# Antibody Fv variants against PurS

The target was the bacterial phosphoribosylformylglycinamidine synthase subunit PurS.

Target sequence: MARVAVDVMLKPEILDPQGQAILGAIKRLGHTGVRSVRQGKHFELDVDGTLDDATLAMIEELAATLLSNPVIEDFVVRRSE

Starting Fv, numbered sequentially along each chain: VH: QVQLVQSGAEVKKPGSSVKVSCKASGGTDNFAILSWVRQAPGQGLEWMGWINTNSRSTNYAQKFQGRVIITADESSNTAYMELNSLKSEDTAVYYCAKPFFEFDDESGIWRYVETGIWGQGTMVTVSS VL: DIVLTQTPLSLPVSLGDQASISCRSSQSLLNSFGQNELHWYLQKPGQSPKLLIYKASNRLSGVPDRFSGSGSGTDFTLKISRVEAEDLGVYFCSQKHQRGRVTFGAGTKLELK

Modelled complex:
């Protein structure tokens, strides 16, 4: 059993309206040291077997097709420790 | 080590079709994404498209849309690229390529390169 | 589509020289996780391309340490500190964002003077 994480973020060129709203709220609270806010998704997957190339290809497919929208988002696959 | 072994050279007439095969050999392999790239004599590399071998979804370069069909047969670990309505300009070596993964200890990220491992190439000659 | 421009297109060298090859992208290749989606391949005469450097600067296992990649965003460089005969051939850069389209540079032929 291996544990894998998938992190998903909007691409840099894609506007993040919720991040912008949060930044505005931070400024209204009087905090001026935060220059930007962008949010993302984090998934933890428990995967049977070992992280061989076939398993990593399956995880990459899931990340690209189910966990993210590759038109507007980037993702990475991390080993969770 | 996994190798990609392609079908042999072909000579075709203009207007016909060619179907090139690409088989995983030398170990267990899941293609996941298999890409096709061609190279005309003395020219650079030209991406044609890929297939997701699990879902069978495809993505073709615009230049080849409507002429190329990429398929896969899971039972034989073989993918195929068919190019229709051949012209002399389609004379090229045709390569298949599979993904490469490498773990980066510093970031903890598995790094993915789609065209990581390449087949030996298949020469297709189109002449009258 | 993203255009990759390689310079020079031909690079004559003597064995033992340092060689430097440039690849410029029409758009930034840096993603949200700080990765540059730029890769380098060597194609020796009569052979298929072989991956050398992935994600701009990561040397594939078994590639000699005389090869190094650098750069970020739109400008990338492959360097060979001391050219050996086995290094001769055509070098390509390539890019692919996840599930996007793949593009290649035109290639740089490293050849003896």

All structures and binding outcomes described here were computed, and none was measured.

## Mutant 1

The edits were heavy-chain Ser55 to Lys, Phe101 to Ala and Gly108 to Gln; relative to the parent, the starting Fv, predicted binding deteriorated. In CDR-H3, Phe101 had rested against Leu56, Ala57 and Glu60 of a target helix, whereas Ala made no stable contact. Gln108 lost the backbone hydrogen bond to target Arg79, and Lys55 only grazed the target. Either CDR-H3 loss could have contributed, and the parent was kept.

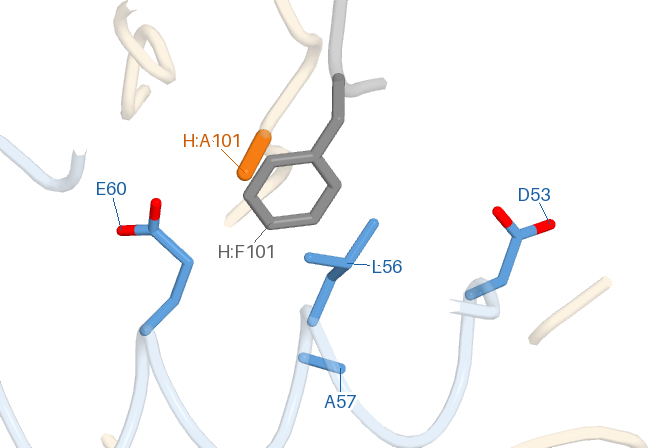
Heavy-chain Phe101 to Ala near target Asp53, Leu56, Ala57 and Glu60, with the old side chain gray, the new one orange and target residues blue. These views use one predicted model apiece and draw its polar contacts as dashes; only those that persist from model to model count as bonds in the text.

## Mutant 2

For light-chain Ser32 to Asn and Phe33 to His, the model indicated severely impaired binding. In the parent's CDR-L1, Ser32 hydrogen-bonded to target Asp74 and the Leu10 backbone, while Phe33 covered strand residues Asp7 to Met9 and Asp74 to Val76. A smaller, more polar ring may have suited that partly hydrophobic patch poorly, but the mutant could not be placed reliably. It was discarded.

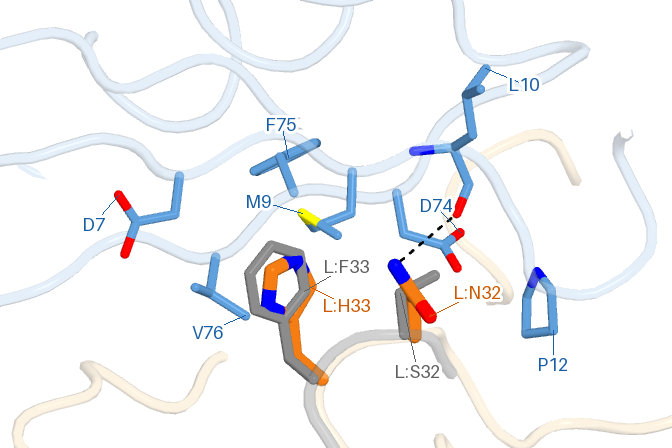
Light-chain Phe33 to His and Ser32 to Asn near target Asp7, Met9, Leu10 and Asp74 to Val76.

## Mutant 3

Heavy-chain Gly108 to Ala and Tyr112 to Phe, with light-chain Ser32 to Gly, lowered predicted affinity. Phe112 lay against target Glu60 as Tyr had. Ala108, however, lost the backbone bond to target Arg79, and Gly32 retained only its backbone bond to target Asp74. Weaker attachment to the target strands was a plausible cause, and the parent remained.

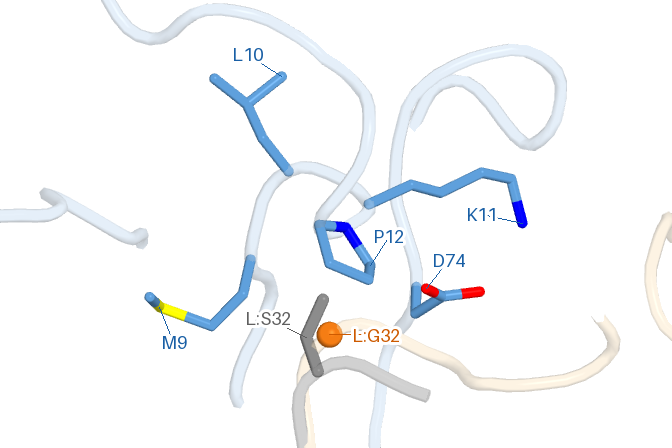
Light-chain Ser32 to Gly near target Met9 to Pro12 and Asp74.

## Mutant 4

Heavy-chain Arg56 to Gly and Trp110 to Tyr together tended to leave modelled binding alone. Position 56, in CDR-H2, had no lasting target contact in either form. Tyr110 preserved the packing of Trp against target Leu51, Leu56 and Val77 and the backbone bond to Val77, and also reached Arg78 and Arg79. Either aromatic ring apparently suited this hydrophobic site, and the edits were not adopted.

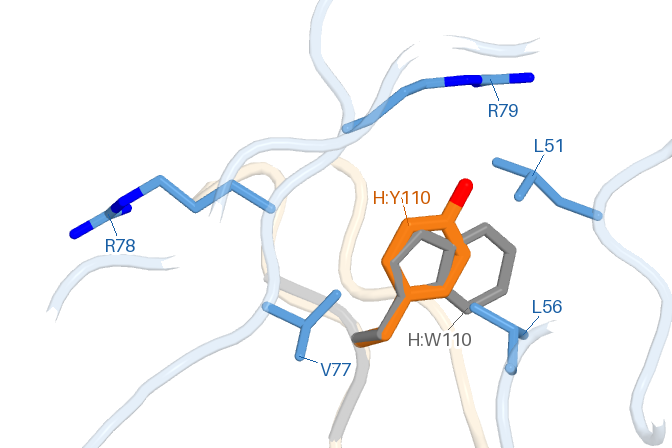
Heavy-chain Trp110 to Tyr near target Leu51, Leu56 and Val77 to Arg79.

## Mutant 5

For predicted binding, heavy-chain Asn30 to Pro, Phe103 to Trp and Ser107 to Lys were jointly detrimental. Trp103 extended its contact from target Arg79 to Arg78, and Lys107 kept the backbone bond to Arg78. In CDR-H1, however, Pro30 and Ala32 no longer met target Ala54 and Ala57, and heavy-chain Gly108 lost its bond to Arg79. These losses, perhaps compounded by placing Lys near arginines, may have outweighed the larger ring. The parent was retained.

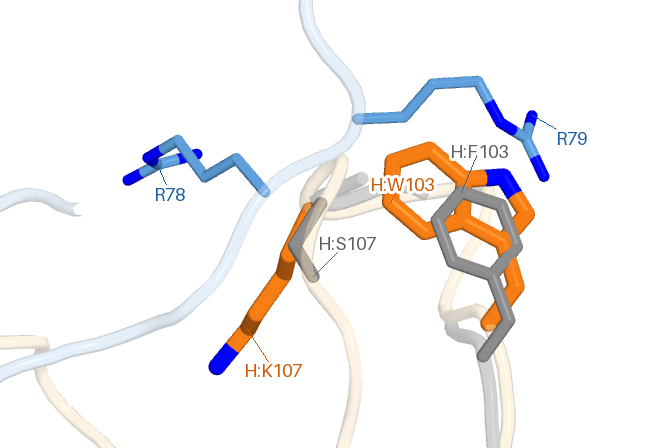
Heavy-chain Phe103 to Trp and Ser107 to Lys near target Arg78 and Arg79.

## Mutant 6

Heavy-chain Phe101 to Tyr and Val113 to Ala amounted to a probable loss in computed affinity. Tyr101 contacted target Asp53 and Leu56, giving up the hold of Phe on Ala57 and Glu60, so the hydroxyl may have displaced the ring along the helix. Position 113 made no stable target contact, although an indirect effect on the loop remained possible. Neither edit was kept.

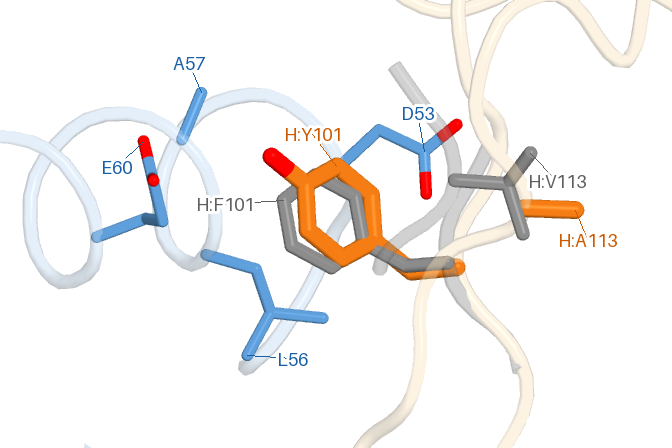
Heavy-chain Phe101 to Tyr and Val113 to Ala, with target Asp53, Leu56, Ala57 and Glu60.

## Mutant 7

The edits were heavy-chain Phe101 to Trp and light-chain Asn31 to Ser and Phe33 to Glu; relative to the parent, predicted binding deteriorated sharply. No reliable complex emerged. Glu33 would have put a negative charge where the ring had lain beside target Asp7 and Asp74, making repulsion plausible. The bulkier Trp101 or the replacement of Asn31, which had touched Asp74, could also have mattered. The mutant was dropped.

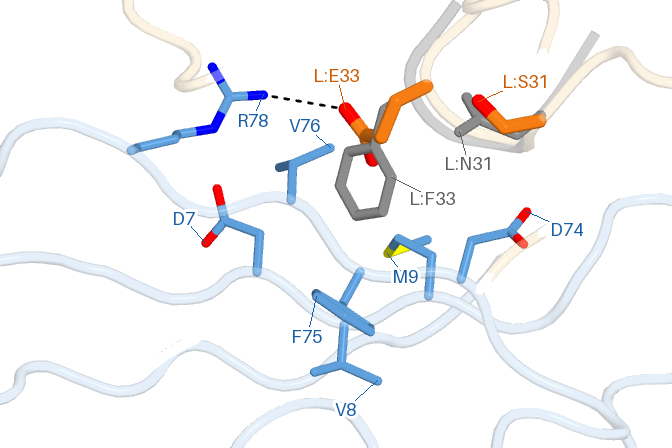
Light-chain Phe33 to Glu and Asn31 to Ser near target Asp7 to Met9 and Asp74 to Val76.

## Mutant 8

For heavy-chain Phe103 to Leu with light-chain Ser32 to Gly and Phe33 to Lys, the model indicated impaired binding. The Fv shifted on the target. Leu103 still met target Arg79, but Gly32 only brushed Lys11, and Lys33 exchanged broad strand coverage for contact with Phe75 and a salt bridge to Glu60. Heavy-chain Asn30, Ala32 and Tyr112 lost their helix contacts. New heavy-chain hydrogen bonds apparently did not compensate, and the parent stood.

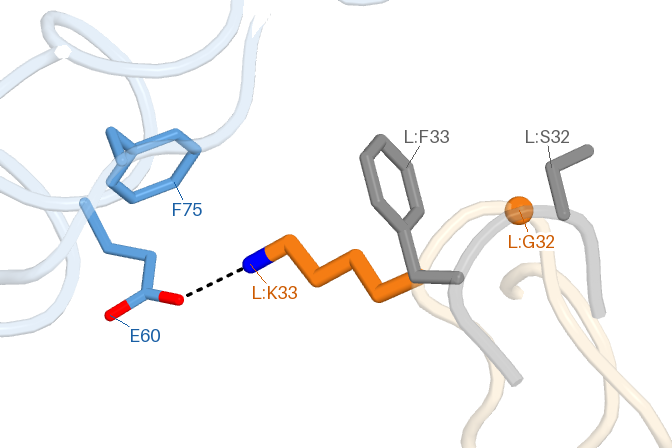
Light-chain Phe33 to Lys and Ser32 to Gly with target Glu60 and Phe75, the old binder superposed on the new pose.

## Mutant 9

Heavy-chain Phe103 to Tyr and Gly108 to Asp, with light-chain Phe33 to Ile, greatly lowered predicted affinity. The pose was too uncertain to assign contacts. Ile is hydrophobic but lacks the flat face that Phe33 had laid across the target strands, so shape may have mattered as well as polarity. The edits beside target Arg79 could not be judged separately, and none was carried forward.

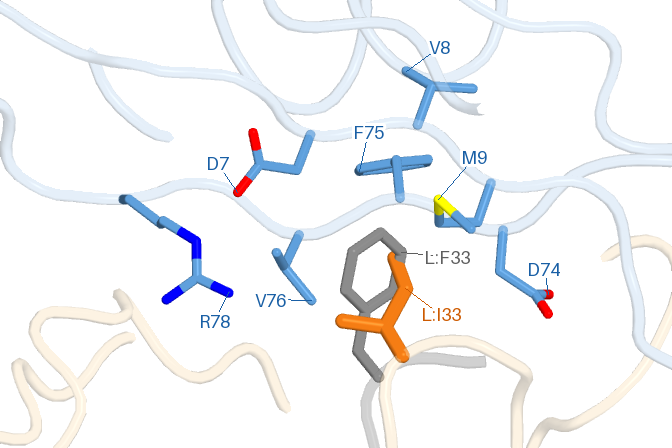
Light-chain Phe33 to Ile near target Asp7 to Met9 and Asp74 to Val76.

## Mutant 10

Heavy-chain Asn54 to Ser and light-chain Gln35 to Leu tended to leave modelled binding where it was. Neither Asn54 nor Ser54 engaged the target steadily, and Leu35 skimmed target Val76 just as Gln had. Both positions seemed peripheral in this parent, which was retained.

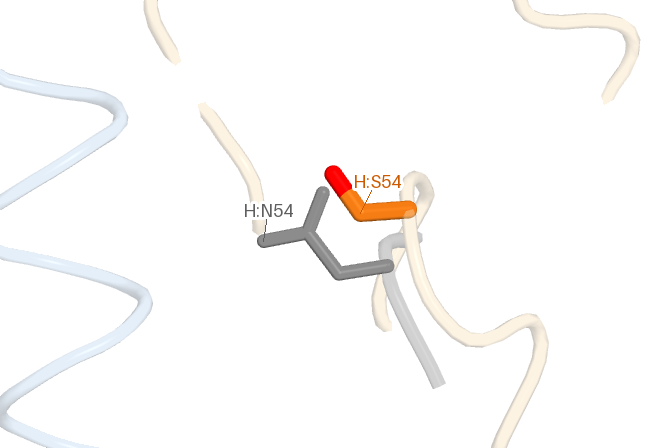
Heavy-chain Asn54 to Ser, the old binder superposed on the new pose, with no target residue near enough to draw.

## Mutant 11

For predicted binding, heavy-chain Asn30 to Ile, Phe101 to Thr and Tyr112 to Lys were jointly neutral. Ile30 and Thr101 lost their predecessors' contacts with the target helix, while Lys112 stayed against target Glu60 and added a salt bridge. The charge pair may have offset the lost packing; in any case, Phe101 was not indispensable. The parent did not change.

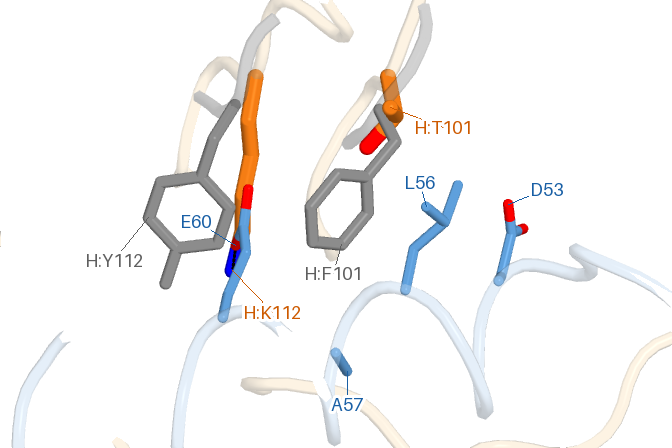
Heavy-chain Phe101 to Thr and Tyr112 to Lys near target Asp53, Leu56, Ala57 and Glu60.

## Mutant 12

Heavy-chain Asn54 to Ser, Phe101 to Met and Tyr112 to Leu probably cost some computed affinity. Ser54 again made no stable contact. Met101 reached target Leu56 but not Ala57 or Glu60, and Leu112 touched Glu60 without the charge that Lys had offered. Reduced helix coverage with nothing in return was a reasonable explanation, and the mutant was set aside.

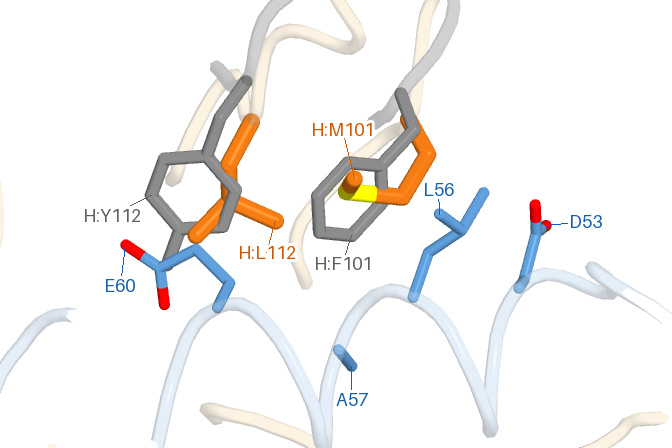
Heavy-chain Phe101 to Met and Tyr112 to Leu near target Asp53, Leu56, Ala57 and Glu60.

## Mutant 13

The edits were heavy-chain Gly108 to Asp and Trp110 to Tyr and light-chain Ser32 to Ala; relative to the parent, predicted binding improved. Unlike Gln or Ala, Asp108 preserved the backbone bond to target Arg79, and it added a salt bridge to that residue. Tyr110 again extended to target Arg78 and Arg79. Ala32 gave up the hydrogen bonds of the Ser hydroxyl but kept its packing and backbone bond with target Asp74.

Because Tyr110 had appeared in a neutral mutant, the salt bridge was an attractive explanation, although it was not isolated. Asp108 had also been present in mutant 9, which pointed to the other edits there. This mutant became the parent.

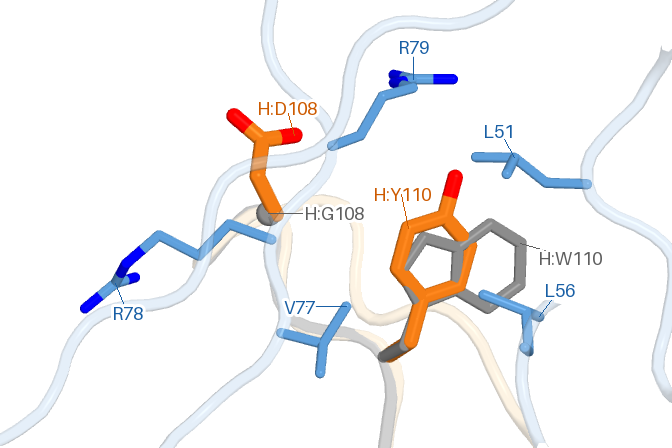
Heavy-chain Trp110 to Tyr and Gly108 to Asp near target Leu51, Leu56 and Val77 to Arg79.

## Mutant 14

For heavy-chain Ser55 to Thr and Tyr112 to Arg, the model indicated essentially unaltered binding. Thr55, like Ser, only grazed target Glu61. Arg112 kept the contact with target Glu60 and formed a salt bridge, and heavy-chain Phe101 also met Glu60. The contacts did not explain the lack of a gain, though exposed charge pairs often repay little more than their desolvation cost. Mutant 13 remained the parent.

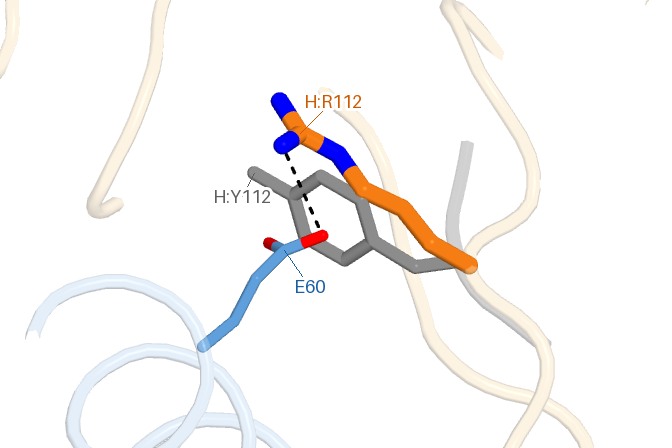
Heavy-chain Tyr112 to Arg beside target Glu60.

## Mutant 15

Light-chain Asn31 to Ser, Phe33 to Ser and His97 to Gln markedly lowered predicted affinity. Ser31 still touched target Asp74, but Ser33 retained only Val76 from the patch that Phe had covered. In CDR-L3, Gln97 lost the hydrogen bond that His had made to target Lys11. Removal of the ring was probably important, given the earlier mutants at position 33, and the edits were discarded.

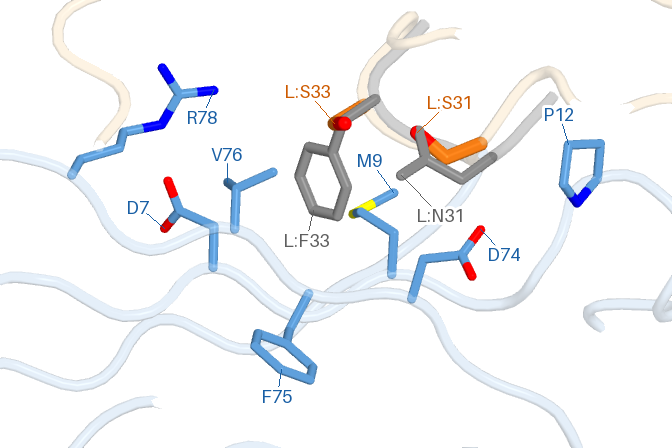
Light-chain Phe33 to Ser and Asn31 to Ser near target Asp7, Met9 and Asp74 to Val76.

## Mutant 16

Heavy-chain Asn52 to Ser and Ser107 to Thr tended to improve modelled binding. In CDR-H2, Ser52 kept the hydrogen bond to target Glu61 while shedding the packing of Asn, and Thr107 kept the backbone bond to target Arg78. The gains arose elsewhere: heavy-chain Asn54 settled against Glu61, while target Glu60 gained contact with heavy-chain Phe101 and a salt bridge with light-chain Arg99. The shorter Ser may have let the helix sit closer, though the edits were not separated. This mutant became the parent.

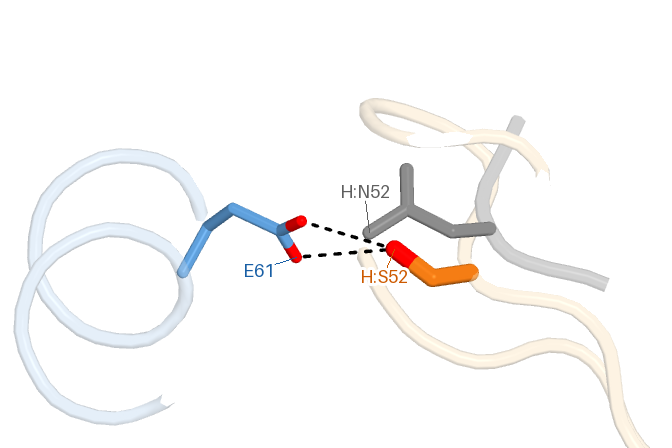
Heavy-chain Asn52 to Ser beside target Glu61, the old binder superposed on the new pose.

## Mutant 17

For predicted binding, heavy-chain Asp29 to Ser, Ser52 to Leu and Phe101 to Tyr were jointly detrimental. Position 29 had no stable target contact. Leu52 touched target Glu61 but could not hydrogen-bond to it, and heavy-chain Asn54 and Ser55 lost that residue too. Light-chain Arg99 lost its salt bridge to target Glu60. Tyr101 again moved toward target Asp53, now bonding to the Ala57 backbone, and heavy-chain Lys98 paired with Asp53. Disruption around the glutamates apparently outweighed these additions, and the parent was kept.

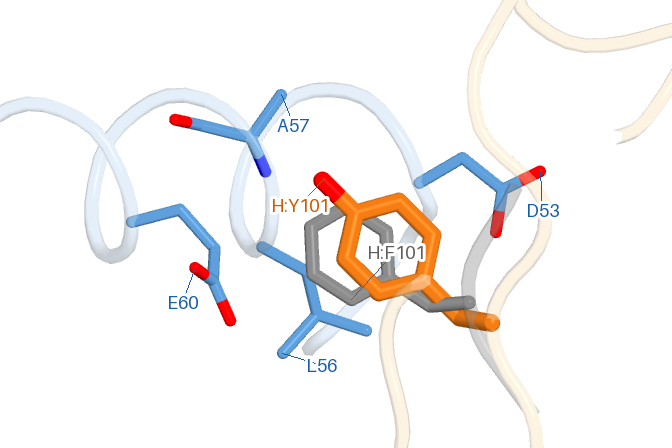
Heavy-chain Phe101 to Tyr near target Asp53, Leu56, Ala57 and Glu60.

## Final design and target preferences

Mutant 16 was the best design overall, with a confidently modelled interface and far better predicted binding than the starting Fv. It carried heavy-chain Ser52, Thr107, Asp108 and Tyr110 and light-chain Ala32.

Final sequence: VH: QVQLVQSGAEVKKPGSSVKVSCKASGGTDNFAILSWVRQAPGQGLEWMGWISTNSRSTNYAQKFQGRVIITADESSNTAYMELNSLKSEDTAVYYCAKPFFEFDDETDIYRYVETGIWGQGTMVTVSS VL: DIVLTQTPLSLPVSLGDQASISCRSSQSLLNAFGQNELHWYLQKPGQSPKLLIYKASNRLSGVPDRFSGSGSGTDFTLKISRVEAEDLGVYFCSQKHQRGRVTFGAGTKLELK

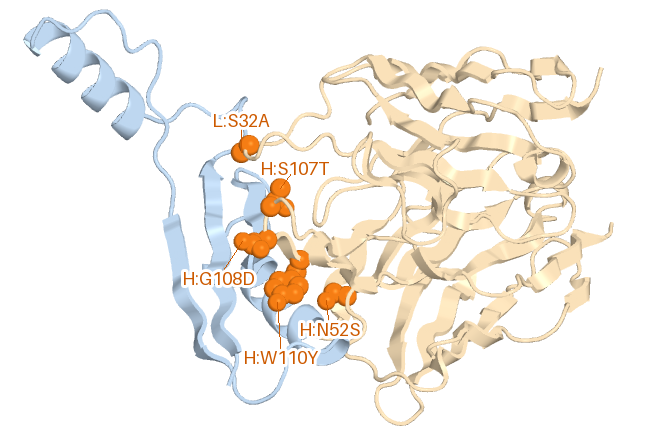
The final complex, with the target pale blue, the binder pale orange and side chains that differ from the start as orange spheres.

On the target strands around Met9 and Asp74 to Val76, the predictions favored Phe at light-chain 33. Every mutant replacing it fared worse, whether with a polar, charged or aliphatic residue, although all carried other edits. Beside it, light-chain 32 accepted Ala or Ser, while Gly appeared only in poorer mutants.

Along target Val77 to Arg79, the predictions favored intact backbone hydrogen bonds from heavy-chain 107, 108 and 110. The preferred combination had Thr or Ser at 107, Asp at 108 paired with Arg79 despite the nearby target Glu81, and an aromatic ring at 110 against Leu51 and Leu56.

On the target helix, the predictions favored Phe at heavy-chain 101, small hydrogen-bonding residues at heavy-chain 52 and 55 for Glu61, and light-chain Arg99 facing Glu60 and Glu61. A positive charge at heavy-chain 112 was tolerated without clear benefit. The changes they suggested avoiding were loss of the light-chain 33 ring, a bulky nonpolar residue at heavy-chain 52, uncompensated loss of helix packing at heavy-chain 101, and edits that broke the backbone pairing with Arg79.